Student: The target is hydrogenase transcriptional regulatory protein hupR1 from Gimesia chilikensis, possibly one domain of it: MNWLILLVDDDPLILKSIRGALRPLEQTGTQIWSCHSAKEAIQILEESPIDLIISDENMGEMKGTELLSWVSGHSPETRRIILTGDHSLSPLIDSHSPAGVDAYLTKPFKNQDVLSIVVWLMTN

The starting nanobody is: QLQLVESGGGLVQAGGSLRLSCTASGSNVRMGWFRQGPGKEREFVAVISRSGRNAYYVDSVKGRFTISRDNAKNTLYLQMNSLKSEDTAVYYCAADRRTGGGVFYWGKGTRVTVSS

Backbone model:
Amino acid sequence: MNWLILLVDDDPLILKSIRGALRPLEQTGTQIWSCHSAKEAIQILEESPIDLIISDENMGEMKGTELLSWVSGHSPETRRIILTGDHSLSPLIDSHSPAGVDAYLTKPFKNQDVLSIVVWLMTN
Amino acid sequence: QLQLVESGGGLVQAGGSLRLSCTASGSNVRMGWFRQGPGKEREFVAVISRSGRNAYYVDSVKGRFTISRDNAKNTLYLQMNSLKSEDTAVYYCAADRRTGGGVFYWGKGTRVTVSS
Repeated sequence: MNWLILLVDDDPLILKSIRGALRPLEQTGTQIWSCHSAKEAIQILEESPIDLIISDENMGEMKGTELLSWVSGHSPETRRIILTGDHSLSPLIDSHSPAGVDAYLTKPFKNQDVLSIVVWLMTN
Repeated sequence: QLQLVESGGGLVQAGGSLRLSCTASGSNVRMGWFRQGPGKEREFVAVISRSGRNAYYVDSVKGRFTISRDNAKNTLYLQMNSLKSEDTAVYYCAADRRTGGGVFYWGKGTRVTVSS
């Protein structure tokens, strides 16, 4: 698998946890990049094709949903996941998802749930 | 709109086999199976690519379950072998369209009960 995944979260422990959950994909050739802000993520997306972006919902100046709305216009082929603490949202694909979001992951998350949603969205 | 209709569930002894089917009202969709056991959240089981050539499974079913599809019939299958009591669940067919903006379709489910 030769996917390129971008993780966006200002909390380094969350980035480490998600990367740990995705280790099986990394071992088969997927690349995982990290950054700490929406501004940094936009710069990366302007320069590199990203297959999947996973963004925290709350990142100070710009919300993750605002970032992913921008991504949907700029790179509509990039799959888009939000990390959220809001347990009222479905952790998997939801037929009522806001424009620009393909799926949600609720915190705290299990490694298998992270891996399953990523594999679902990336199986073509 | 895409409609999904599952069939093939039933009661089976541990160690036995079942084959589930799901007929889709449309084509060119990613398809897969989820399940919901008693008192549990719905969990991923398997997904198959639109061509049917690539498949992924949750670890607990690897080597026992096989997902496949017949695109001429718009039908998804799940062959379940060496069934265990922990496989008891309502099995849901699921699908999405790549260009659908996150719109996801579910079937009504088919019940599988594995007795000891």

Where do they meet?

Tutor: Every structure and outcome here is a computed prediction, unchecked by experiment. Numbering runs sequentially along each chain, without an antibody scheme. The site centres on the target's last helix, where Trp120 meets the binder's Arg30, Phe34, Phe44, Val47, Ala94 and Phe104. Around it lie the target's terminal Thr123 and Asn124, its Met1, and a loop containing Asp102.

Student: With that nanobody as parent, what's the likely effect of M31V/Y56L/G102K?

Tutor: Likely a large loss in binding. In the parent, Tyr56 rests against target Met1 and Val119, while Met31 grazes target Trp120 and Gly102 grazes target Asp102. The variant has no reliable placement on the target. Losing the aromatic ring may matter, but the three mutations can't be separated.

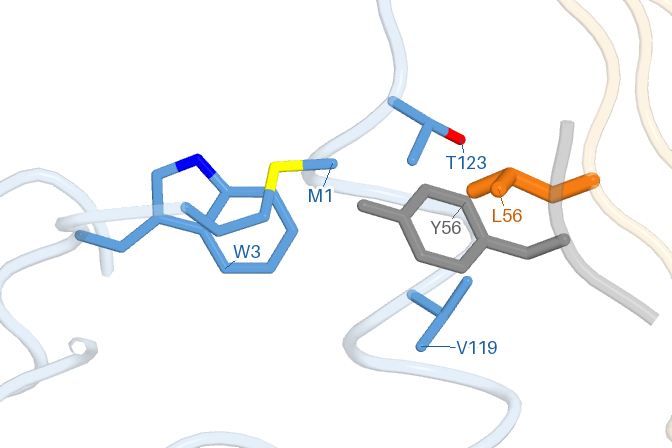
Y56L is shown near target Met1, Trp3, Val119 and Thr123, with the old side chain gray, the new one orange and target residues blue. Throughout, dashed lines are the polar contacts of just the one model drawn; only those that persist from model to model count as bonds in the text.

Student: What does G102A do to the strength of the complex?

Tutor: Nothing notable is predicted. Alanine sits against target Asp102, which glycine only brushes. There seems to be room for a methyl group but little benefit, so the parent stays.

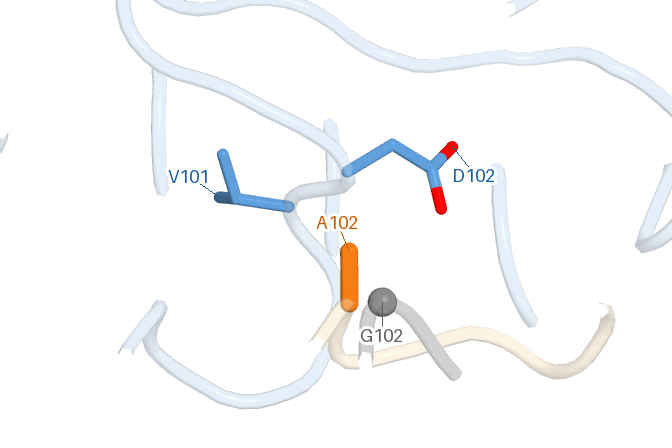
G102A is shown beside target Val101 and Asp102.

Student: Is G32L worth synthesizing if my goal is tighter binding?

Tutor: No, it is predicted to bind far worse. Binder Gly32 lies at the edge of target Trp120, and with leucine no convincing complex forms. Glycine's lack of a side chain may leave space that the tryptophan ring needs.

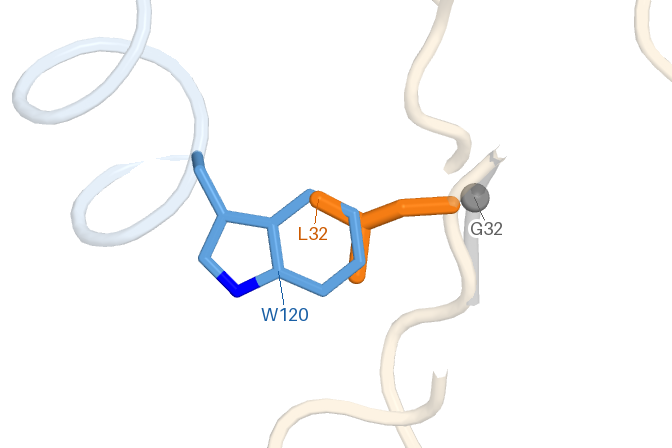
G32L is overlaid on the parent's pose beside target Trp120.

Student: Where does D96L land relative to the parent?

Tutor: Far below it in predicted binding. Binder Asp96 lightly touches target Trp120, and the variant can't be placed reliably. Leucine is similar in size but cannot accept hydrogen bonds, so the carboxylate may support the binder's loop or its approach to the ring.

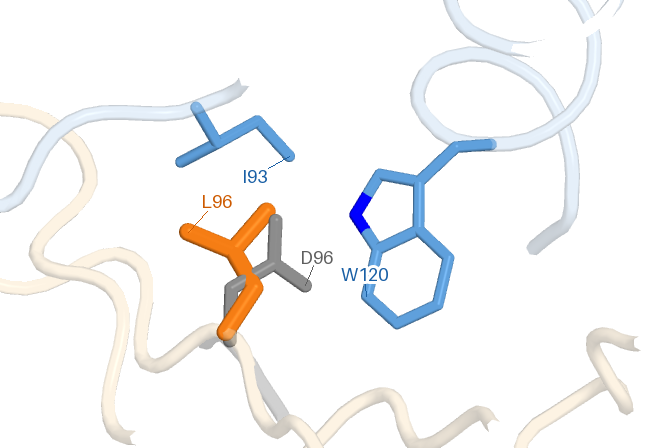
D96L is overlaid on the parent's pose near target Ile93 and Trp120.

Student: I'm worried I48V/S49Y/R50G might wreck binding. Should I be?

Tutor: Yes, binding is predicted to worsen greatly. Binder Ser49 nestles against target Asn124, while Ile48 and Arg50 skim target Thr123 and Asn124, respectively. Afterward, the docking is uncertain. Tyrosine might crowd the target's tail, though this round doesn't isolate it.

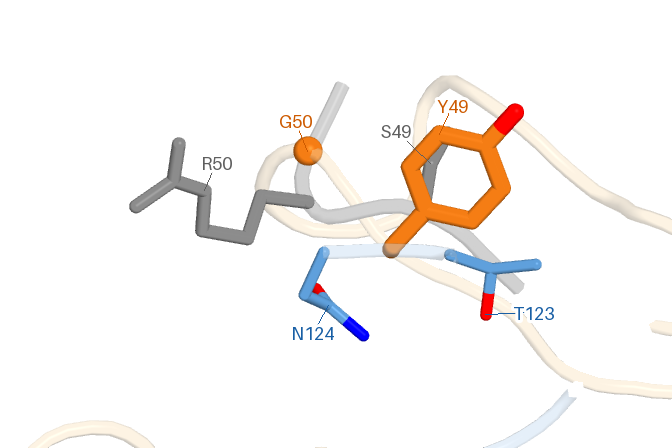
S49Y and R50G are shown with target Thr123 and Asn124.

Student: What's the likely effect of G32I?

Tutor: Likely a large loss in binding. Glycine's glancing contact with target Trp120 gives way to no dependable arrangement. Isoleucine and leucine branch differently yet fare alike, suggesting that bulk is the problem.

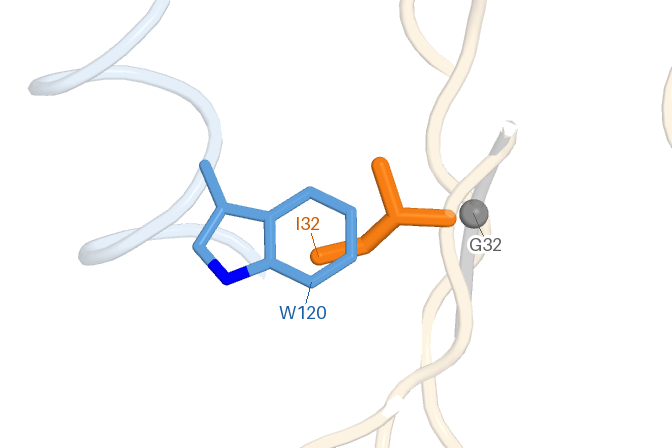
G32I is superimposed on the parent's pose next to target Trp120.

Student: What does G102P do to the strength of the complex?

Tutor: Nothing notable, as modelled. Proline makes fuller contact with target Asp102 than glycine does, while binder Phe104 loses its contact with target Ile93. These may offset each other, and the parent is kept.

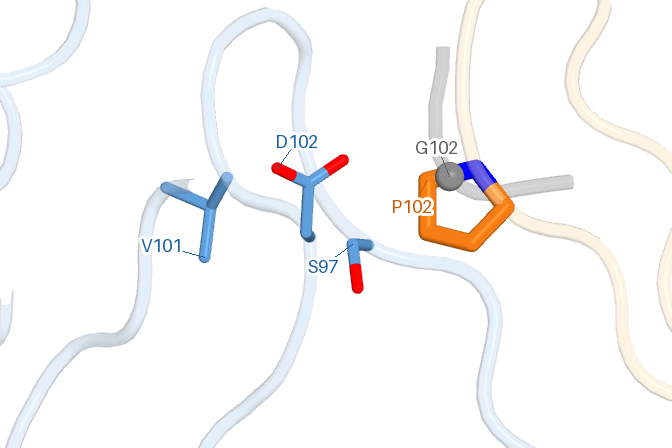
G102P is shown with target Ser97, Val101 and Asp102.

Student: Is M31I worth making for tighter binding?

Tutor: Probably not; predicted binding looks unchanged. Either hydrophobic side chain only grazes target Trp120. Binder Arg50 gains a backbone-to-backbone hydrogen bond with target Asn124, but binder Arg30 and Ala94 stop packing against target Thr123 and Trp120, respectively. It looks like an even trade and isn't carried forward.

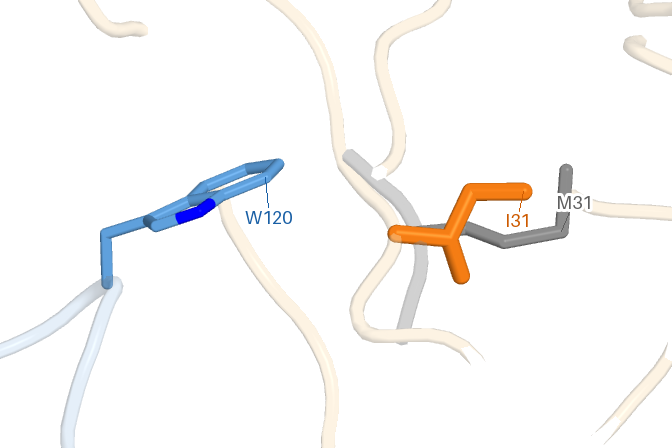
M31I is shown beside target Trp120.

Student: Where does G32V/N54H/G102T land relative to the parent?

Tutor: Far below it, by prediction. The original residues lightly touch target Trp120, Thr123 and Asp102, respectively, and the variant finds no trustworthy fit. Valine at 32 is the natural suspect after leucine and isoleucine, although the other mutations may contribute.

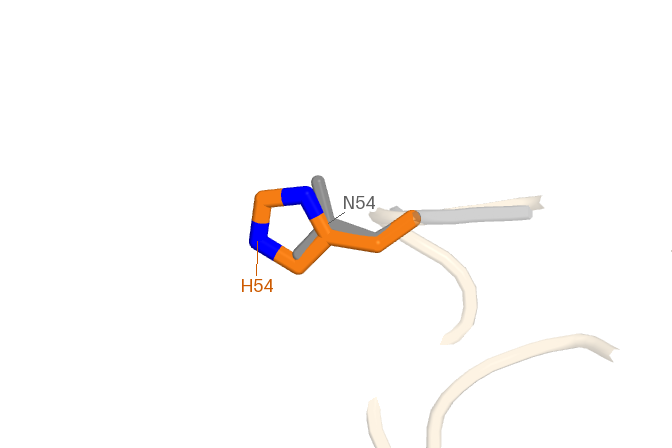
N54H is overlaid on the parent's pose, with no target residue close enough to draw.

Student: Should I worry that V29Y might wreck binding?

Tutor: No, it is predicted to enhance it, and this variant becomes the parent. Neither valine nor tyrosine steadily touches the target, so direct contacts don't explain the gain. Tyrosine might influence the shape of the binder's loops. In this new parent, Asp96 hydrogen-bonds to target Trp120, and Arg98 no longer holds its starting salt bridge with target Glu77.

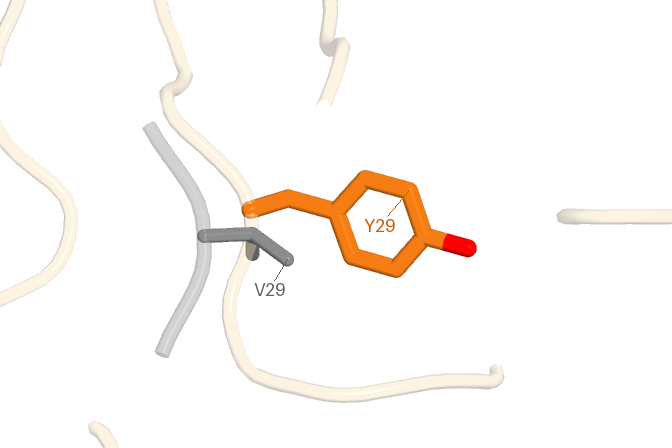
V29Y is shown with no target residue near enough to draw.

Student: What's the likely effect of R30I/Y56V/G102Y on this new parent?

Tutor: Likely a large loss in binding. The parent's Arg30 hydrogen-bonds to the backbone of target Trp120, Leu121 and Thr123. Its Tyr56 lies against target Met1, Leu25 and Val119, and its Gly102 brushes target Ser95, His96 and Ser97. The variant has no credible docking. Arginine suits the exposed carbonyls at a helix end, and isoleucine's side chain can't replace those bonds, but any of the mutations could be responsible.

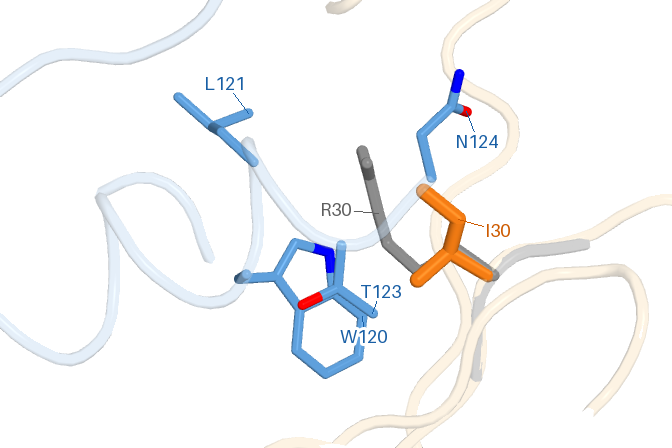
R30I is overlaid on the parent's pose near target Trp120, Leu121, Thr123 and Asn124.

Student: What does R97G/G101V/F104L do to the strength of the complex?

Tutor: It is predicted to weaken it. Binder position 97 has no steady contact either way, and 101 trades a faint touch on target Ser97 for one on Asp102. Leucine at 104 keeps target Leu92 and Trp120 but loses Ile93. Binder Asp96 also loses its hydrogen bond to Trp120, perhaps because the neighbouring glycine loosens the loop.

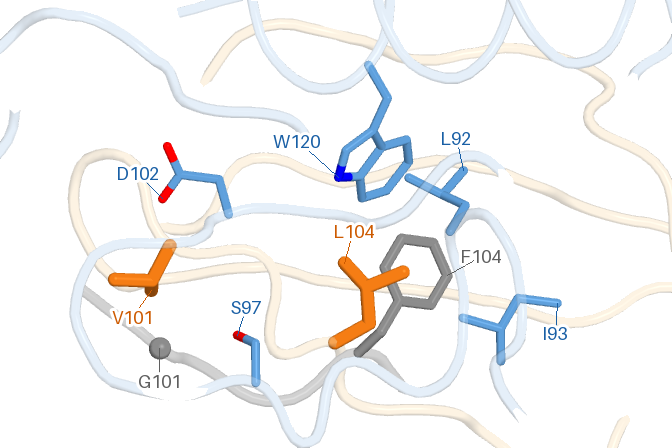
F104L and G101V are shown with target Leu92, Ile93, Ser97, Asp102 and Trp120.

Student: Is A94I/D96F/R98N worth synthesizing for tighter binding?

Tutor: No, it is expected to bind far worse. Binder Ala94 and Asp96 both press against target Trp120, while Arg98 has no steady partner. No reliable complex emerges for the variant. Larger side chains could crowd the tryptophan, and phenylalanine, like leucine earlier, cannot supply aspartate's hydrogen bond.

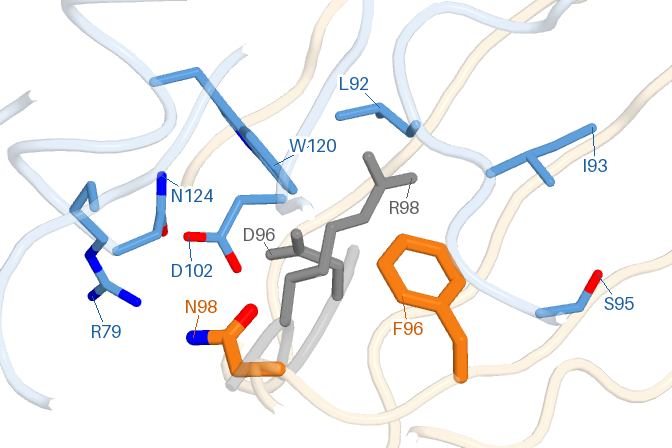
R98N and D96F are shown with target residues including Arg79, Ile93, Trp120 and Asn124.

Student: Where does F104L alone land relative to the parent?

Tutor: On par in predicted binding, so Phe104 stays. Leucine gives up target Leu92 and Ile93 but keeps Trp120, which may be the more important contact. The loss with R97G/G101V/F104L therefore probably involves the other mutations or their combination.

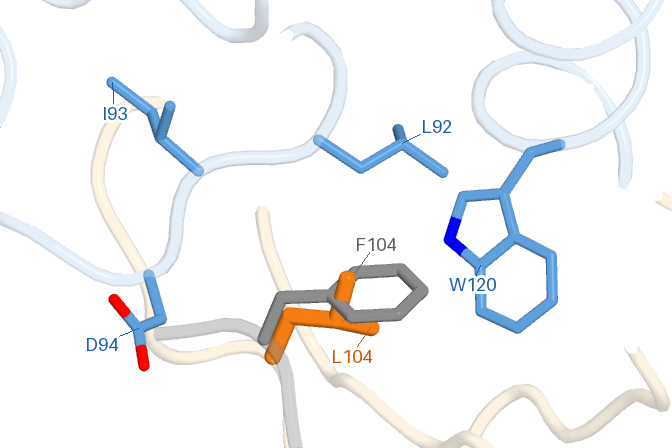
F104L is shown with target Leu92, Ile93, Asp94 and Trp120.

Student: I'm worried R30I/G32V/A95Y might wreck binding. Should I be?

Tutor: Yes, binding is predicted to worsen sharply. The variant can't be docked with confidence. It removes the arginine that bonds to the target's backbone and enlarges binder Gly32 and Ala95, which both skim target Trp120. Lost hydrogen bonds and crowding are both plausible causes.

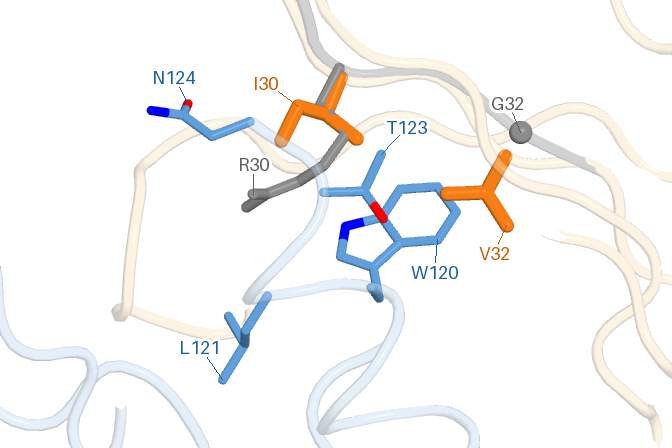
R30I and G32V are overlaid on the parent's pose near target Trp120, Leu121, Thr123 and Asn124.

Student: What's the likely effect of R50Y/Y56F/G102A?

Tutor: Likely a loss in binding. Binder Tyr50 makes fuller contact with target Asn124 than arginine does, and Ala102 settles against target Ile93 and Asp102. However, binder Phe56 keeps only target Met1 and Val119, losing Leu25, and binder Trp106 loses target Ile93. G102A is neutral in the starting design, which casts suspicion on the other two without settling it.

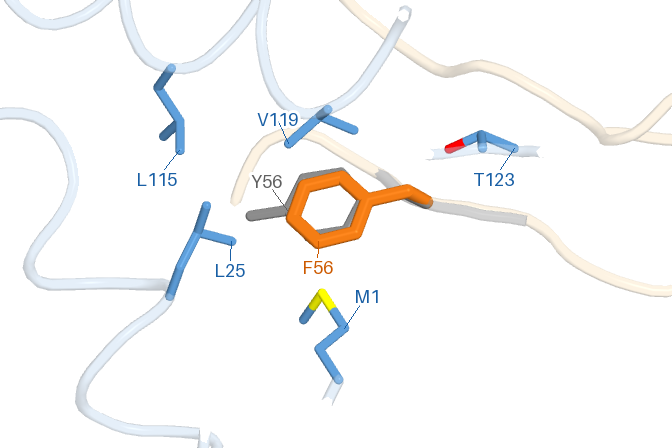
Y56F is shown with target Met1, Leu25, Leu115, Val119 and Thr123.

Student: What does M31N/S49G/R98M do to the strength of the complex?

Tutor: It weakens it greatly, as modelled. Binder position 31 still grazes target Trp120, while Gly49 only brushes target Thr123 and Asn124, giving up serine's closer fit on Asn124. Binder Met98 gains a backbone hydrogen bond to target Arg79 and contact with Asn124, but binder Trp106 loses target Ile93. These mixed changes don't readily explain so large a drop.

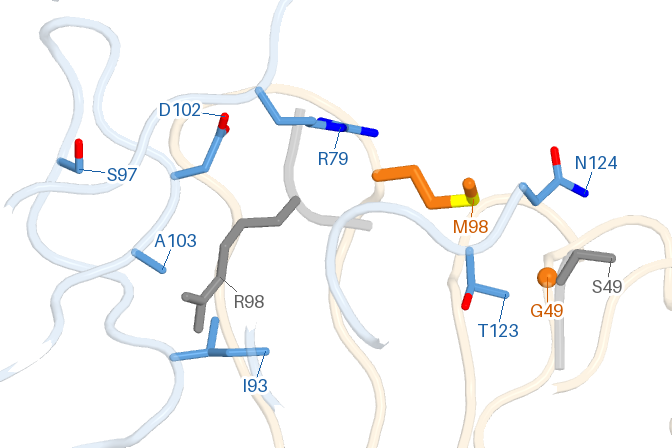
R98M and S49G are shown with target residues including Arg79, Ile93, Thr123 and Asn124.

Student: Is T99G/G101V/G102V worth synthesizing for tighter binding?

Tutor: Yes, predicted binding improves, and it becomes the parent. The pose shifts, and Gly99 drops threonine's faint contact with target Arg79. Where the two glycines only skim the target's loop, binder Val101 now meets the target's Val101 and Tyr104. Binder Val102 nestles against target Ala103, Ile117 and Leu121, and its backbone hydrogen-bonds to that of target Asp102. Valine plausibly suits both this hydrophobic patch and an extended backbone.

Elsewhere, binder Ser49 adds contact with target Thr123, and binder Asn54 bonds to the backbone of target Asn124. Binder Arg30 loses its bond to target Leu121, and Trp106 its contact with target Ile93. No single mutation can take the credit, and G101V also appears in a variant predicted to be weaker.

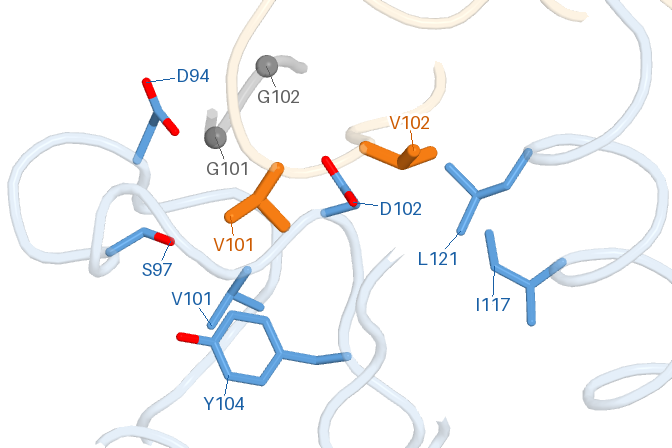
G101V and G102V are shown near target Val101, Asp102, Tyr104, Ile117 and Leu121, with the old binder laid onto the new pose.

Student: Which design is best overall?

Tutor: The one carrying V29Y/T99G/G101V/G102V, which ranks far above the start in predicted binding and has a confidently modelled interface. Its sequence is: QLQLVESGGGLVQAGGSLRLSCTASGSNYRMGWFRQGPGKEREFVAVISRSGRNAYYVDSVKGRFTISRDNAKNTLYLQMNSLKSEDTAVYYCAADRRGGVVVFYWGKGTRVTVSS

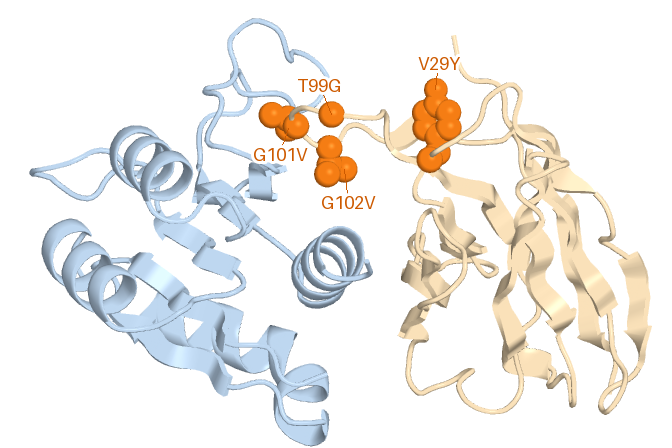
The whole final complex is shown with the target pale blue, the binder pale orange and side chains that differ from the start as orange spheres.

Student: So what does this target want from a binder?

Tutor: The predictions favor a hydrophobic surround for target Trp120, made of binder Phe34, Phe44, Val47 and Phe104, with leucine tolerated at 104 and Asp96 supplying a hydrogen bond. At the target's helix end and tail, they favor polar partners: Arg30 and Asn54 for hydrogen bonds, and a small Ser49. Binder Tyr56 covers target Met1, Leu25 and Val119, and binder Glu41 forms a salt bridge with target Lys110, although no round tests it.

The predicted gains come with tyrosine at binder position 29, apparently indirectly, and with Gly99, Val101 and Val102 together, where the valines reach hydrophobic target surface. The clearest things to avoid are bulk at binder position 32 and a hydrophobic replacement for Asp96. Replacing Arg30, Ser49 or Tyr56 also looks risky, though that evidence comes only from combined mutations.